Side-chain substitutions in a minibinder against a Brevibacillus DUF4177 protein

The target is a DUF4177 domain-containing protein from Brevibacillus, possibly just one domain of it: MEKAIVFYKTRGKDQDEINQRQQTINEFISKKGWQLSKVVHDLEEFNGELLSGDYQYSVLYNTTDIRDFMERTHVYIINIRQGMKIYSAFLNMDITPAHLRKKFGVKLSTNNEDQRKN

The starting design is a 70-residue minibinder: SENEEELEIVEAAMEIVLEIAKRLQELMERLKKENGKLSKRIQKIYDLVDYILVEEFVSLVFLQEELRRQ

Folding the sequences together gives this model.
Amino acid sequence: MEKAIVFYKTRGKDQDEINQRQQTINEFISKKGWQLSKVVHDLEEFNGELLSGDYQYSVLYNTTDIRDFMERTHVYIINIRQGMKIYSAFLNMDITPAHLRKKFGVKLSTNNEDQRKN
Amino acid sequence: SENEEELEIVEAAMEIVLEIAKRLQELMERLKKENGKLSKRIQKIYDLVDYILVEEFVSLVFLQEELRRQ
């Protein structure tokens, strides 16, 4: 029932890097038990899918695949405004900003954030 | 006006975060040039530090928006 939209960049990456991204994301989604609804590789398309409101979760391989800092922040802002949670499959953690959790009814745990410690 | 001082503080903080992000990116580019690809461990550290910067910047954007509505 819970749907995930997936983004990872393929431009400028060799086949091993692409395979690693897809495998890492597949393993992450499988552990969560979510529906993998769509995989996109273009940032403008990804932002459009985020704005659709069709998904509960966005899963990126990592955010630094998006090289421009302002473009990375924009992805976060769209997710927050859409009431979605954001995950990094590479870091294996919830990367939803704490402000979003408080503002849109996402509650921080008193013991733990969704974030995994090193 | 009253809001001008508050916005000045927020916008200065946003500029500081952007400068930190720029310096971090320059460091990552230098390390990549020296070593080829970044190691998985270095990439993880970069992603974690970047996550902190993005979260702070996004929080400042929302605060800026609230102040502009007042």

The binder lays its second helix along a largely hydrophobic, helical stretch of the target running from Phe69 to Arg81, flanked by Thr64, Phe90 and Leu91 on one side and Pro97 on the other. Its first helix adds contacts at the target's Phe69 and Met70. All structures and binding effects here are computed predictions, not experimental findings.

Each round changes a binder residue in the baseline, the best design so far, which is replaced only when a variant improves on it.

1. F57Q replaces a second-helix phenylalanine that rests on the target's Phe69, Met70 and Thr73. Predicted affinity falls relative to the baseline. Glutamine keeps Phe69 and Thr73 but loses Met70, and the binder's Lys37 drops its salt bridges to the target's Asp14 and Glu17. A flexible amide is probably a poor substitute for a ring on this greasy patch.

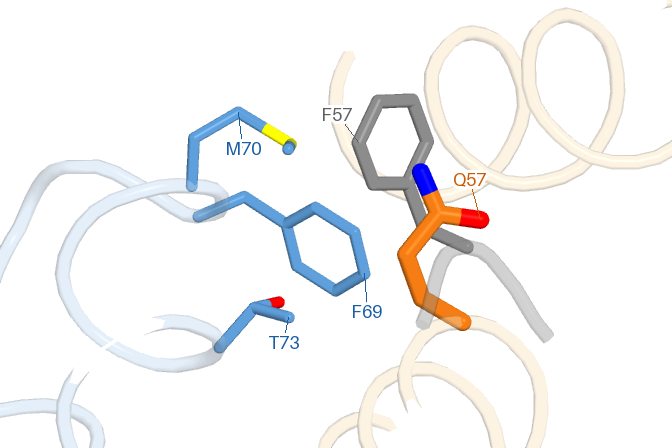
F57Q beside target Phe69, Met70 and Thr73, with the old side chain in gray, the new one in orange and target residues in blue. These views use one predicted model apiece and draw its polar contacts as dashes; only those that persist from model to model count as bonds in the text.

2. F57Y adds a hydroxyl to the same ring over the target's Phe69, Met70 and Thr73. The variant is predicted to bind about as tightly as the baseline. Tyrosine keeps all these partners. The binder's Lys37 salt bridges disappear here too, so their loss is unlikely to explain round 1.

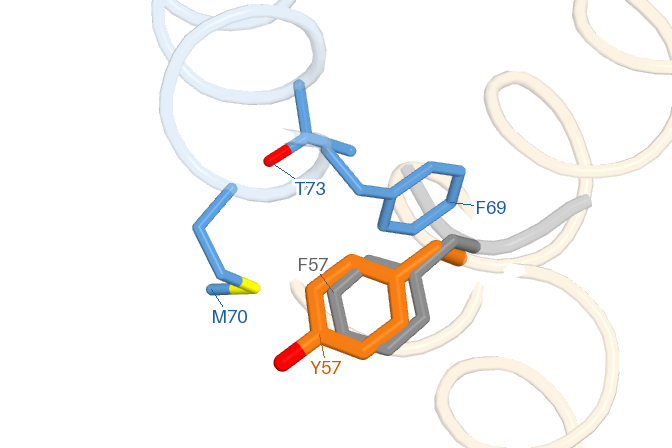
F57Y with target Phe69, Met70 and Thr73.

3. D50K reverses the charge of a mid-helix aspartate that touches the target's Thr64 and forms a salt bridge with its Arg72. According to the prediction, the binder becomes far worse at holding the target. The variant cannot be placed reliably, so its contacts are unknown, but putting a positive charge opposite Arg72 would plausibly turn attraction into repulsion.

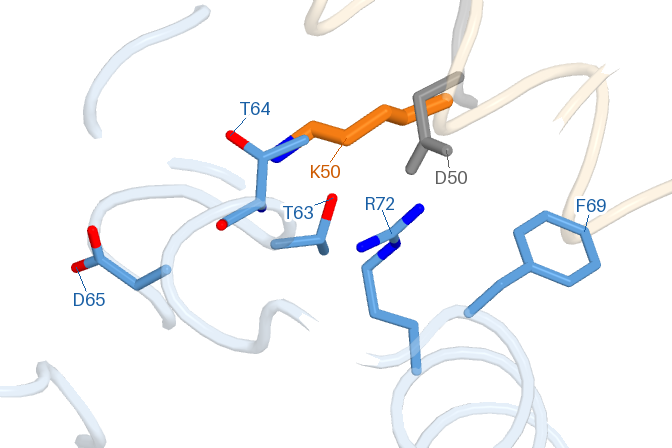
D50K laid onto the earlier design's pose, near target Thr63, Thr64, Asp65, Phe69 and Arg72.

4. L18F changes a first-helix leucine that leans on the target's Phe69 and Met70. For predicted binding, the substitution is neutral. Phenylalanine meets the same residues, suggesting that either hydrophobic shape covers this patch adequately.

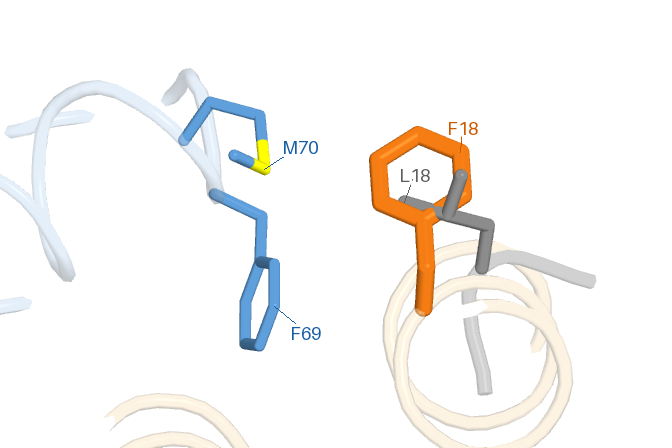
L18F with target Phe69 and Met70.

5. K44N shortens a lysine, early in the second helix, that lies against the target's Phe90 and Leu91. The binder is expected to grip about as tightly as the baseline does. Asparagine reaches only Phe90, so neither the lysine's charge nor its contact with Leu91 seems to contribute much.

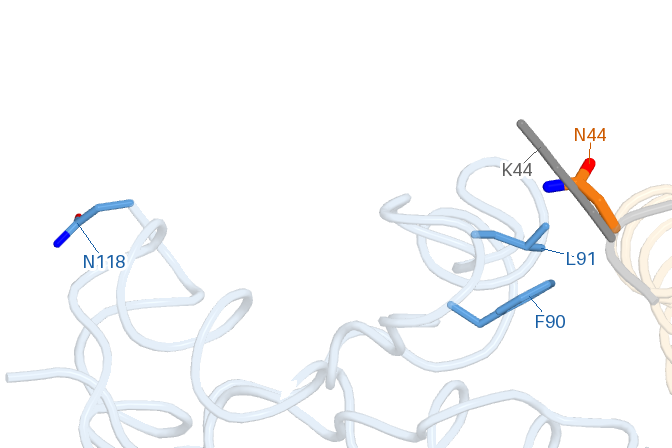
K44N with target Phe90, Leu91 and Asn118.

6. F62Y hydroxylates a ring, late in the second helix, that sits on the target's Ile80. Computed affinity drops. Tyrosine contacts the target's Phe104 instead, while the binder's Val54 and Val58 lose touch with the target's Thr73. The hydroxyl may fit poorly among these nonpolar side chains, shifting the ring and unsettling the helix.

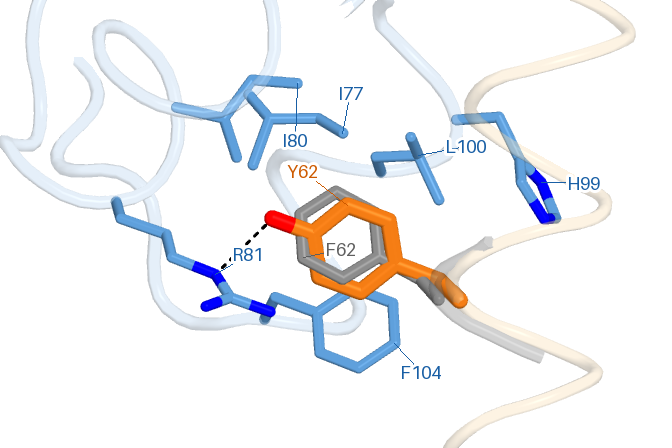
F62Y amid target Ile77, Ile80, Arg81, His99, Leu100 and Phe104.

7. E55Q neutralizes a glutamate that touches the target's Pro97 and hydrogen-bonds to the backbone of its Ala98. This variant is predicted to bind more tightly and becomes the baseline. Glutamine keeps Pro97 but gives up the hydrogen bond. Further along, the binder's Phe62 gains the target's Ile77, and its Glu66 gains the target's Phe104. My reading is that a carboxylate is costly to strip of water beside this nonpolar loop, and that the helix seats better without it.

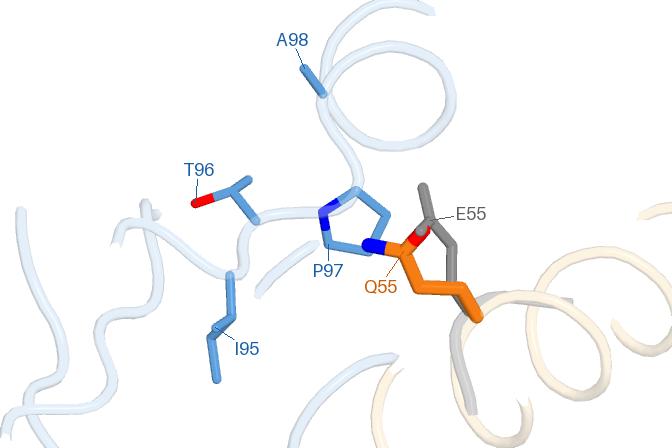
E55Q with target Ile95, Thr96, Pro97 and Ala98.

8. L53I, made on the E55Q baseline, alters the branching of a leucine in contact with the target's Phe69. The prediction leaves the binder no better or worse at holding the target. Isoleucine also reaches Phe69, apparently offering an equivalent hydrophobic surface.

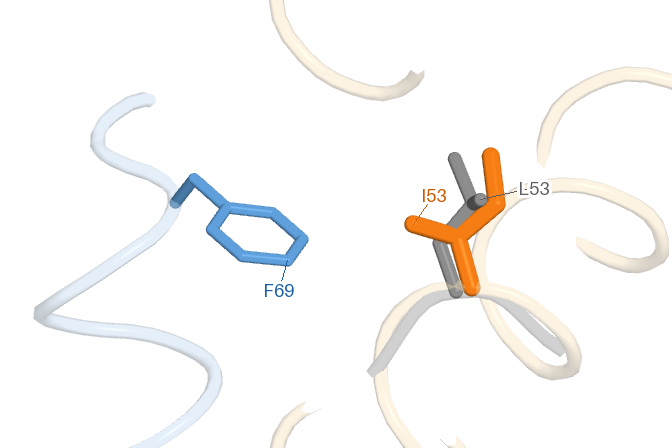
L53I with target Phe69.

9. L48M exchanges a leucine that nestles against the target's Leu91 and Met93. The modelled effect on binding is neutral. Methionine keeps both contacts, as one might expect of a flexible, nonpolar side chain of similar size.

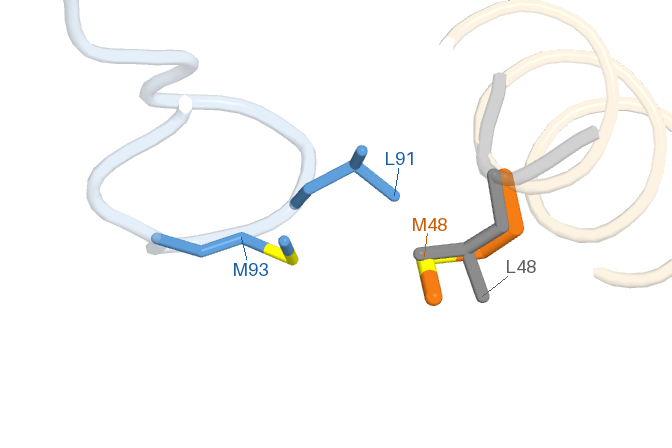
L48M with target Leu91 and Met93.

10. F57Y returns, now alongside Gln55, at the ring covering the target's Phe69, Met70 and Thr73. The expected grip matches that of the baseline. The contacts are again preserved, supporting the idea that the ring matters and the hydroxyl is merely tolerated.

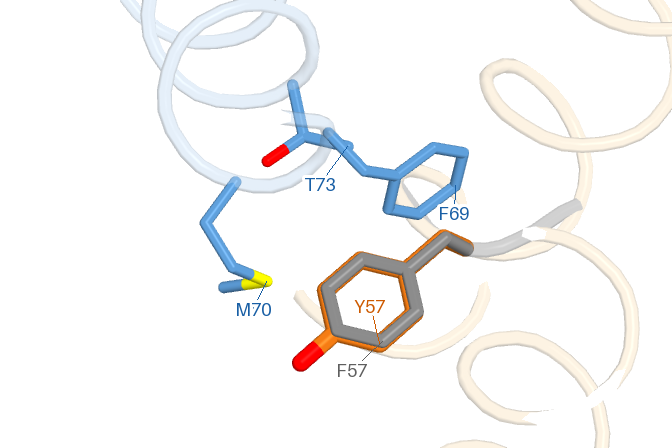
F57Y on the E55Q baseline, with target Phe69, Met70 and Thr73.

11. D50T puts a small, neutral residue in place of the aspartate that touches the target's Thr64 and pairs with its Arg72. Predicted affinity falls. Threonine contacts the target's Thr63, Thr64 and Arg72, and the binder's Tyr46 gains a hydrogen bond to Arg72, but the salt bridge is gone and some packing elsewhere loosens. Together with round 3, this points to the negative charge itself: removing it costs something, and reversing it costs much more.

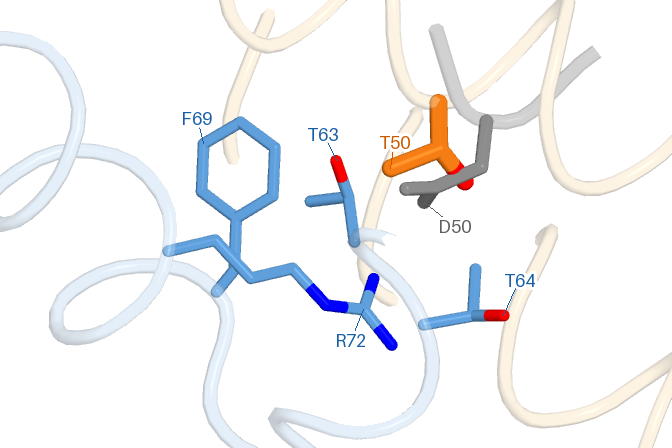
D50T with target Thr63, Thr64, Phe69 and Arg72.

12. Y51H places a smaller ring where tyrosine lies on the target's Met93 and Ile95. The variant is computed to bind more tightly, and the baseline becomes Y51H/E55Q. Histidine leaves Met93, keeps Ile95, and both packs against and hydrogen-bonds to the target's Tyr76. That well-placed polar contact is the likely gain, even though the binder's Gln55 eases away from the target's Pro97.

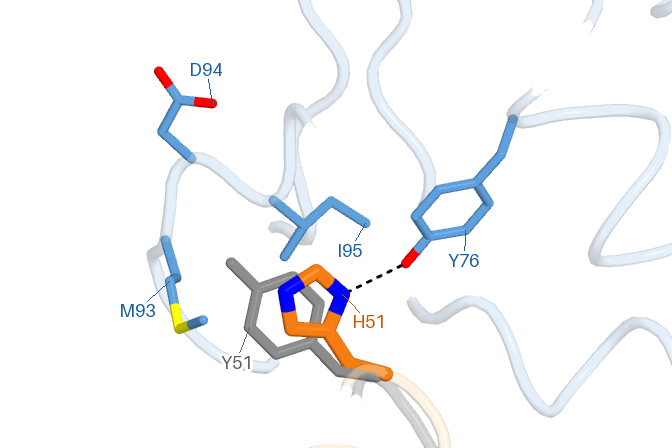
Y51H with target Tyr76, Met93, Asp94 and Ile95.

13. D47A trims an aspartate that hydrogen-bonds to the target's Thr64 and touches its Phe90 and Leu91. According to the prediction, the binder holds the target equally well. Alanine keeps the nonpolar contacts, although the bonds to Thr64 from both this position and the binder's Gln43 vanish. Perhaps these bonds only just repay the cost of taking the carboxylate out of water.

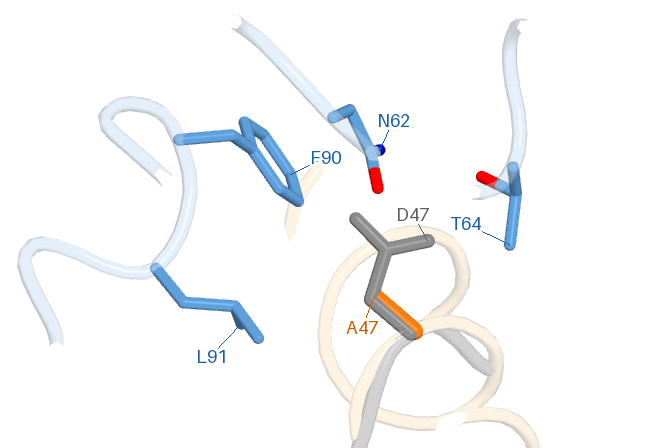
D47A with target Asn62, Thr64, Phe90 and Leu91.

14. Q55V replaces a glutamine that now only grazes the target's Tyr76, Ile95, Thr96 and Pro97. For modelled binding, the change is neutral. Valine settles against Tyr76 and Pro97, while the binder's Glu66 loses the target's Lys103 and Phe104. Gains and losses may cancel, and the result fits a position where being uncharged matters more than shape.

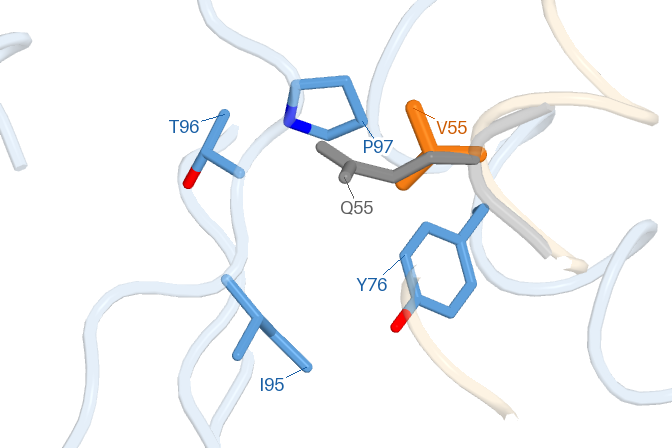
Q55V with target Tyr76, Ile95, Thr96 and Pro97.

15. Q43E charges a glutamine near the start of the second helix that hydrogen-bonds to the target's Thr64 and touches its Phe90. The binder is expected to grip more loosely than the baseline does. Glutamate keeps Phe90 but loses the bond. Since that bond also disappears in round 13 without penalty, the likelier problem is the new negative charge, close to the binder's own Asp47 and against an aromatic ring.

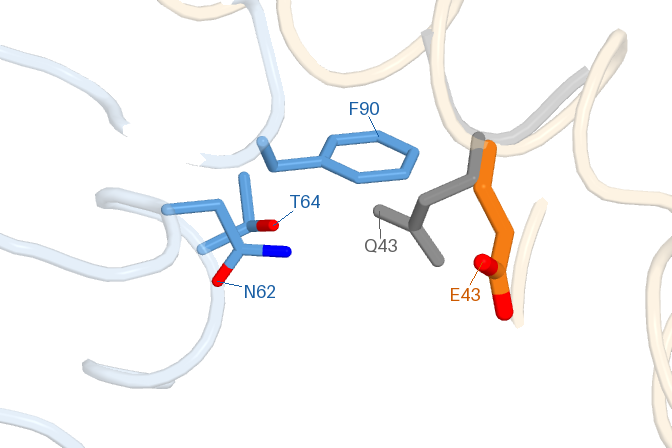
Q43E with target Asn62, Thr64 and Phe90.

16. V54Y enlarges a central valine that sits among the target's Phe69, Thr73 and Tyr76. Predicted affinity falls steeply. Tyrosine adds contacts with the target's Arg72 and Pro97 and hydrogen-bonds to Thr73, but the binder's Gln25 and Gln43 lose their bonds to the target's Arg67 backbone and Thr64, respectively. The ring probably overfills a valine-sized space and disturbs the surrounding fit, so more local contact need not mean a better interface.

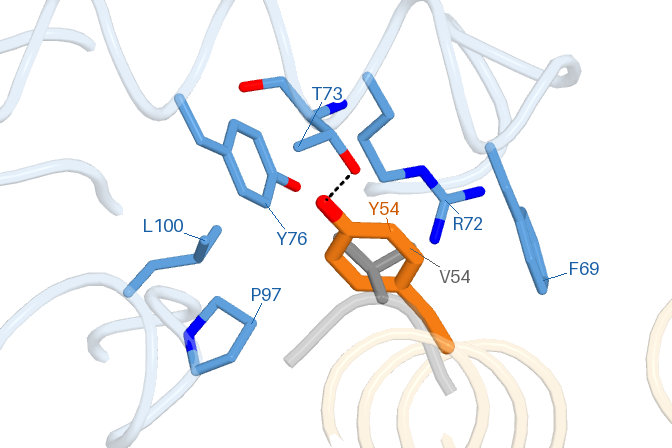
V54Y amid target Phe69, Arg72, Thr73, Tyr76, Pro97 and Leu100.

17. H51F puts a nonpolar ring in place of the histidine that bonds to the target's Tyr76 and touches its Ile95. This variant is predicted to bind less tightly than the baseline. Phenylalanine lies on the target's Met93 and Ile95, as the original tyrosine does, and the binder's Glu66 loses its target contacts. Both larger rings miss Tyr76, strengthening the case that this interaction is histidine's advantage.

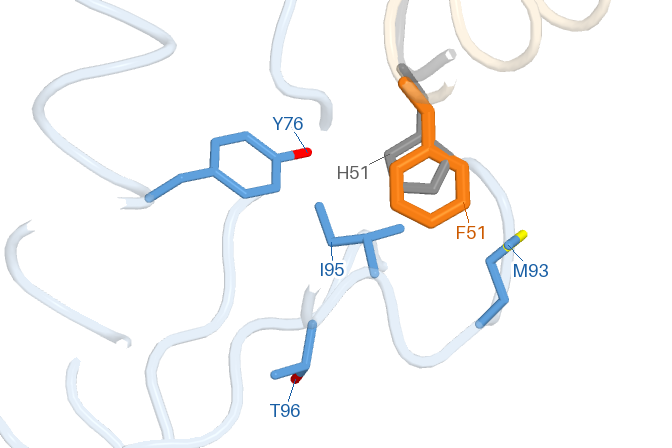
H51F with target Tyr76, Met93, Ile95 and Thr96.

18. Y46G removes a second-helix ring that rests on the target's Thr64. In the prediction, the binder becomes much worse at holding the target. Glycine makes no lasting contact, and the binder's Gln43 and Asp50 lose their bond to the target's Thr64 and packing on its Arg72, respectively. Glycine also tends to destabilize helices, so I cannot separate the missing ring from a weakened scaffold.

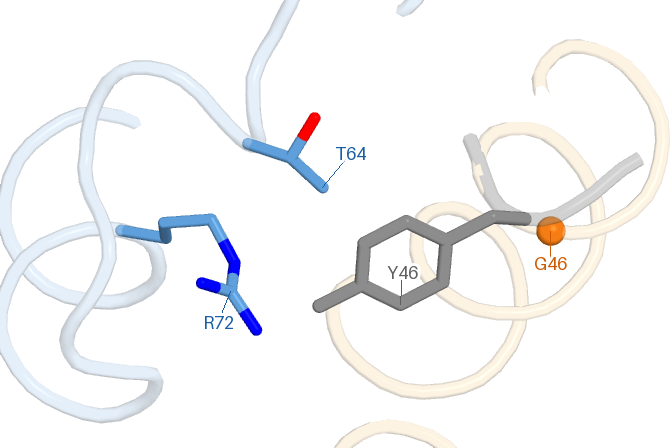
Y46G with target Thr64 and Arg72.

19. V61F enlarges a valine, late in the second helix, that touches the target's Ile77. The computed effect on binding is neutral. Phenylalanine still meets only Ile77, suggesting that this position has room for bulk but nothing further to pack against.

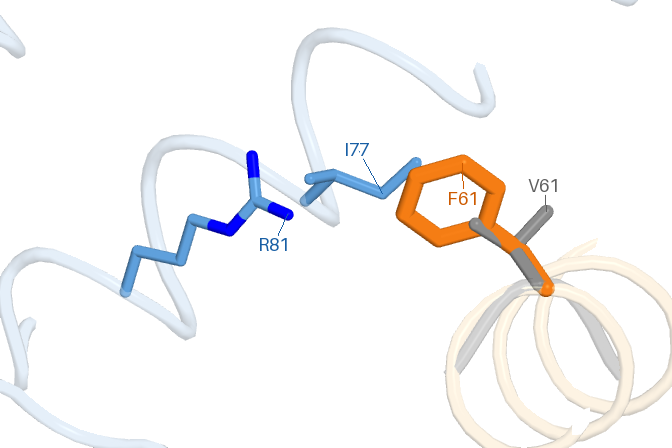
V61F with target Ile77 and Arg81.

The best design is Y51H/E55Q, which has a confidently modelled interface and is predicted to bind better than the start: SENEEELEIVEAAMEIVLEIAKRLQELMERLKKENGKLSKRIQKIYDLVDHILVQEFVSLVFLQEELRRQ

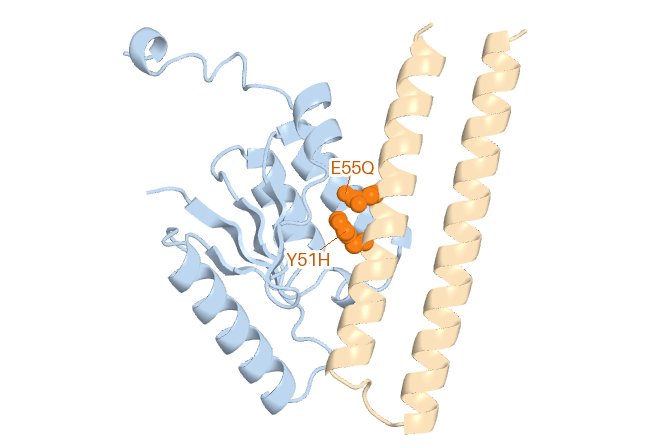
The final complex, with the target in pale blue, the binder in pale orange and the side chains that differ from the start as orange spheres.

For this target, the predictions favor a helix with a closely fitted hydrophobic face and a few specific polar contacts. On the binder, they favor an acidic residue at 50 opposite the target's Arg72, histidine at 51 to engage its Tyr76, and an uncharged glutamine or valine at 55 near its Pro97. The nonpolar face wants a compact valine at 54, an aromatic ring at 57 over the target's Phe69 and Met70, and phenylalanine at 62 among its Ile77, Ile80 and Phe104. Gln43 and Tyr46 of the binder are worth keeping beside the target's Thr64.

Binder positions 18, 48, 53 and 61 accept the alternative hydrophobic residues tried, and 44 and 47 tolerate smaller, uncharged ones. The predictions argue most strongly against a positive charge at 50, a bulky ring at 54 and glycine at 46, and also against a neutral residue at 50, glutamate at 43 or 55, the larger rings at 51, glutamine at 57 and a hydroxyl on the ring at 62.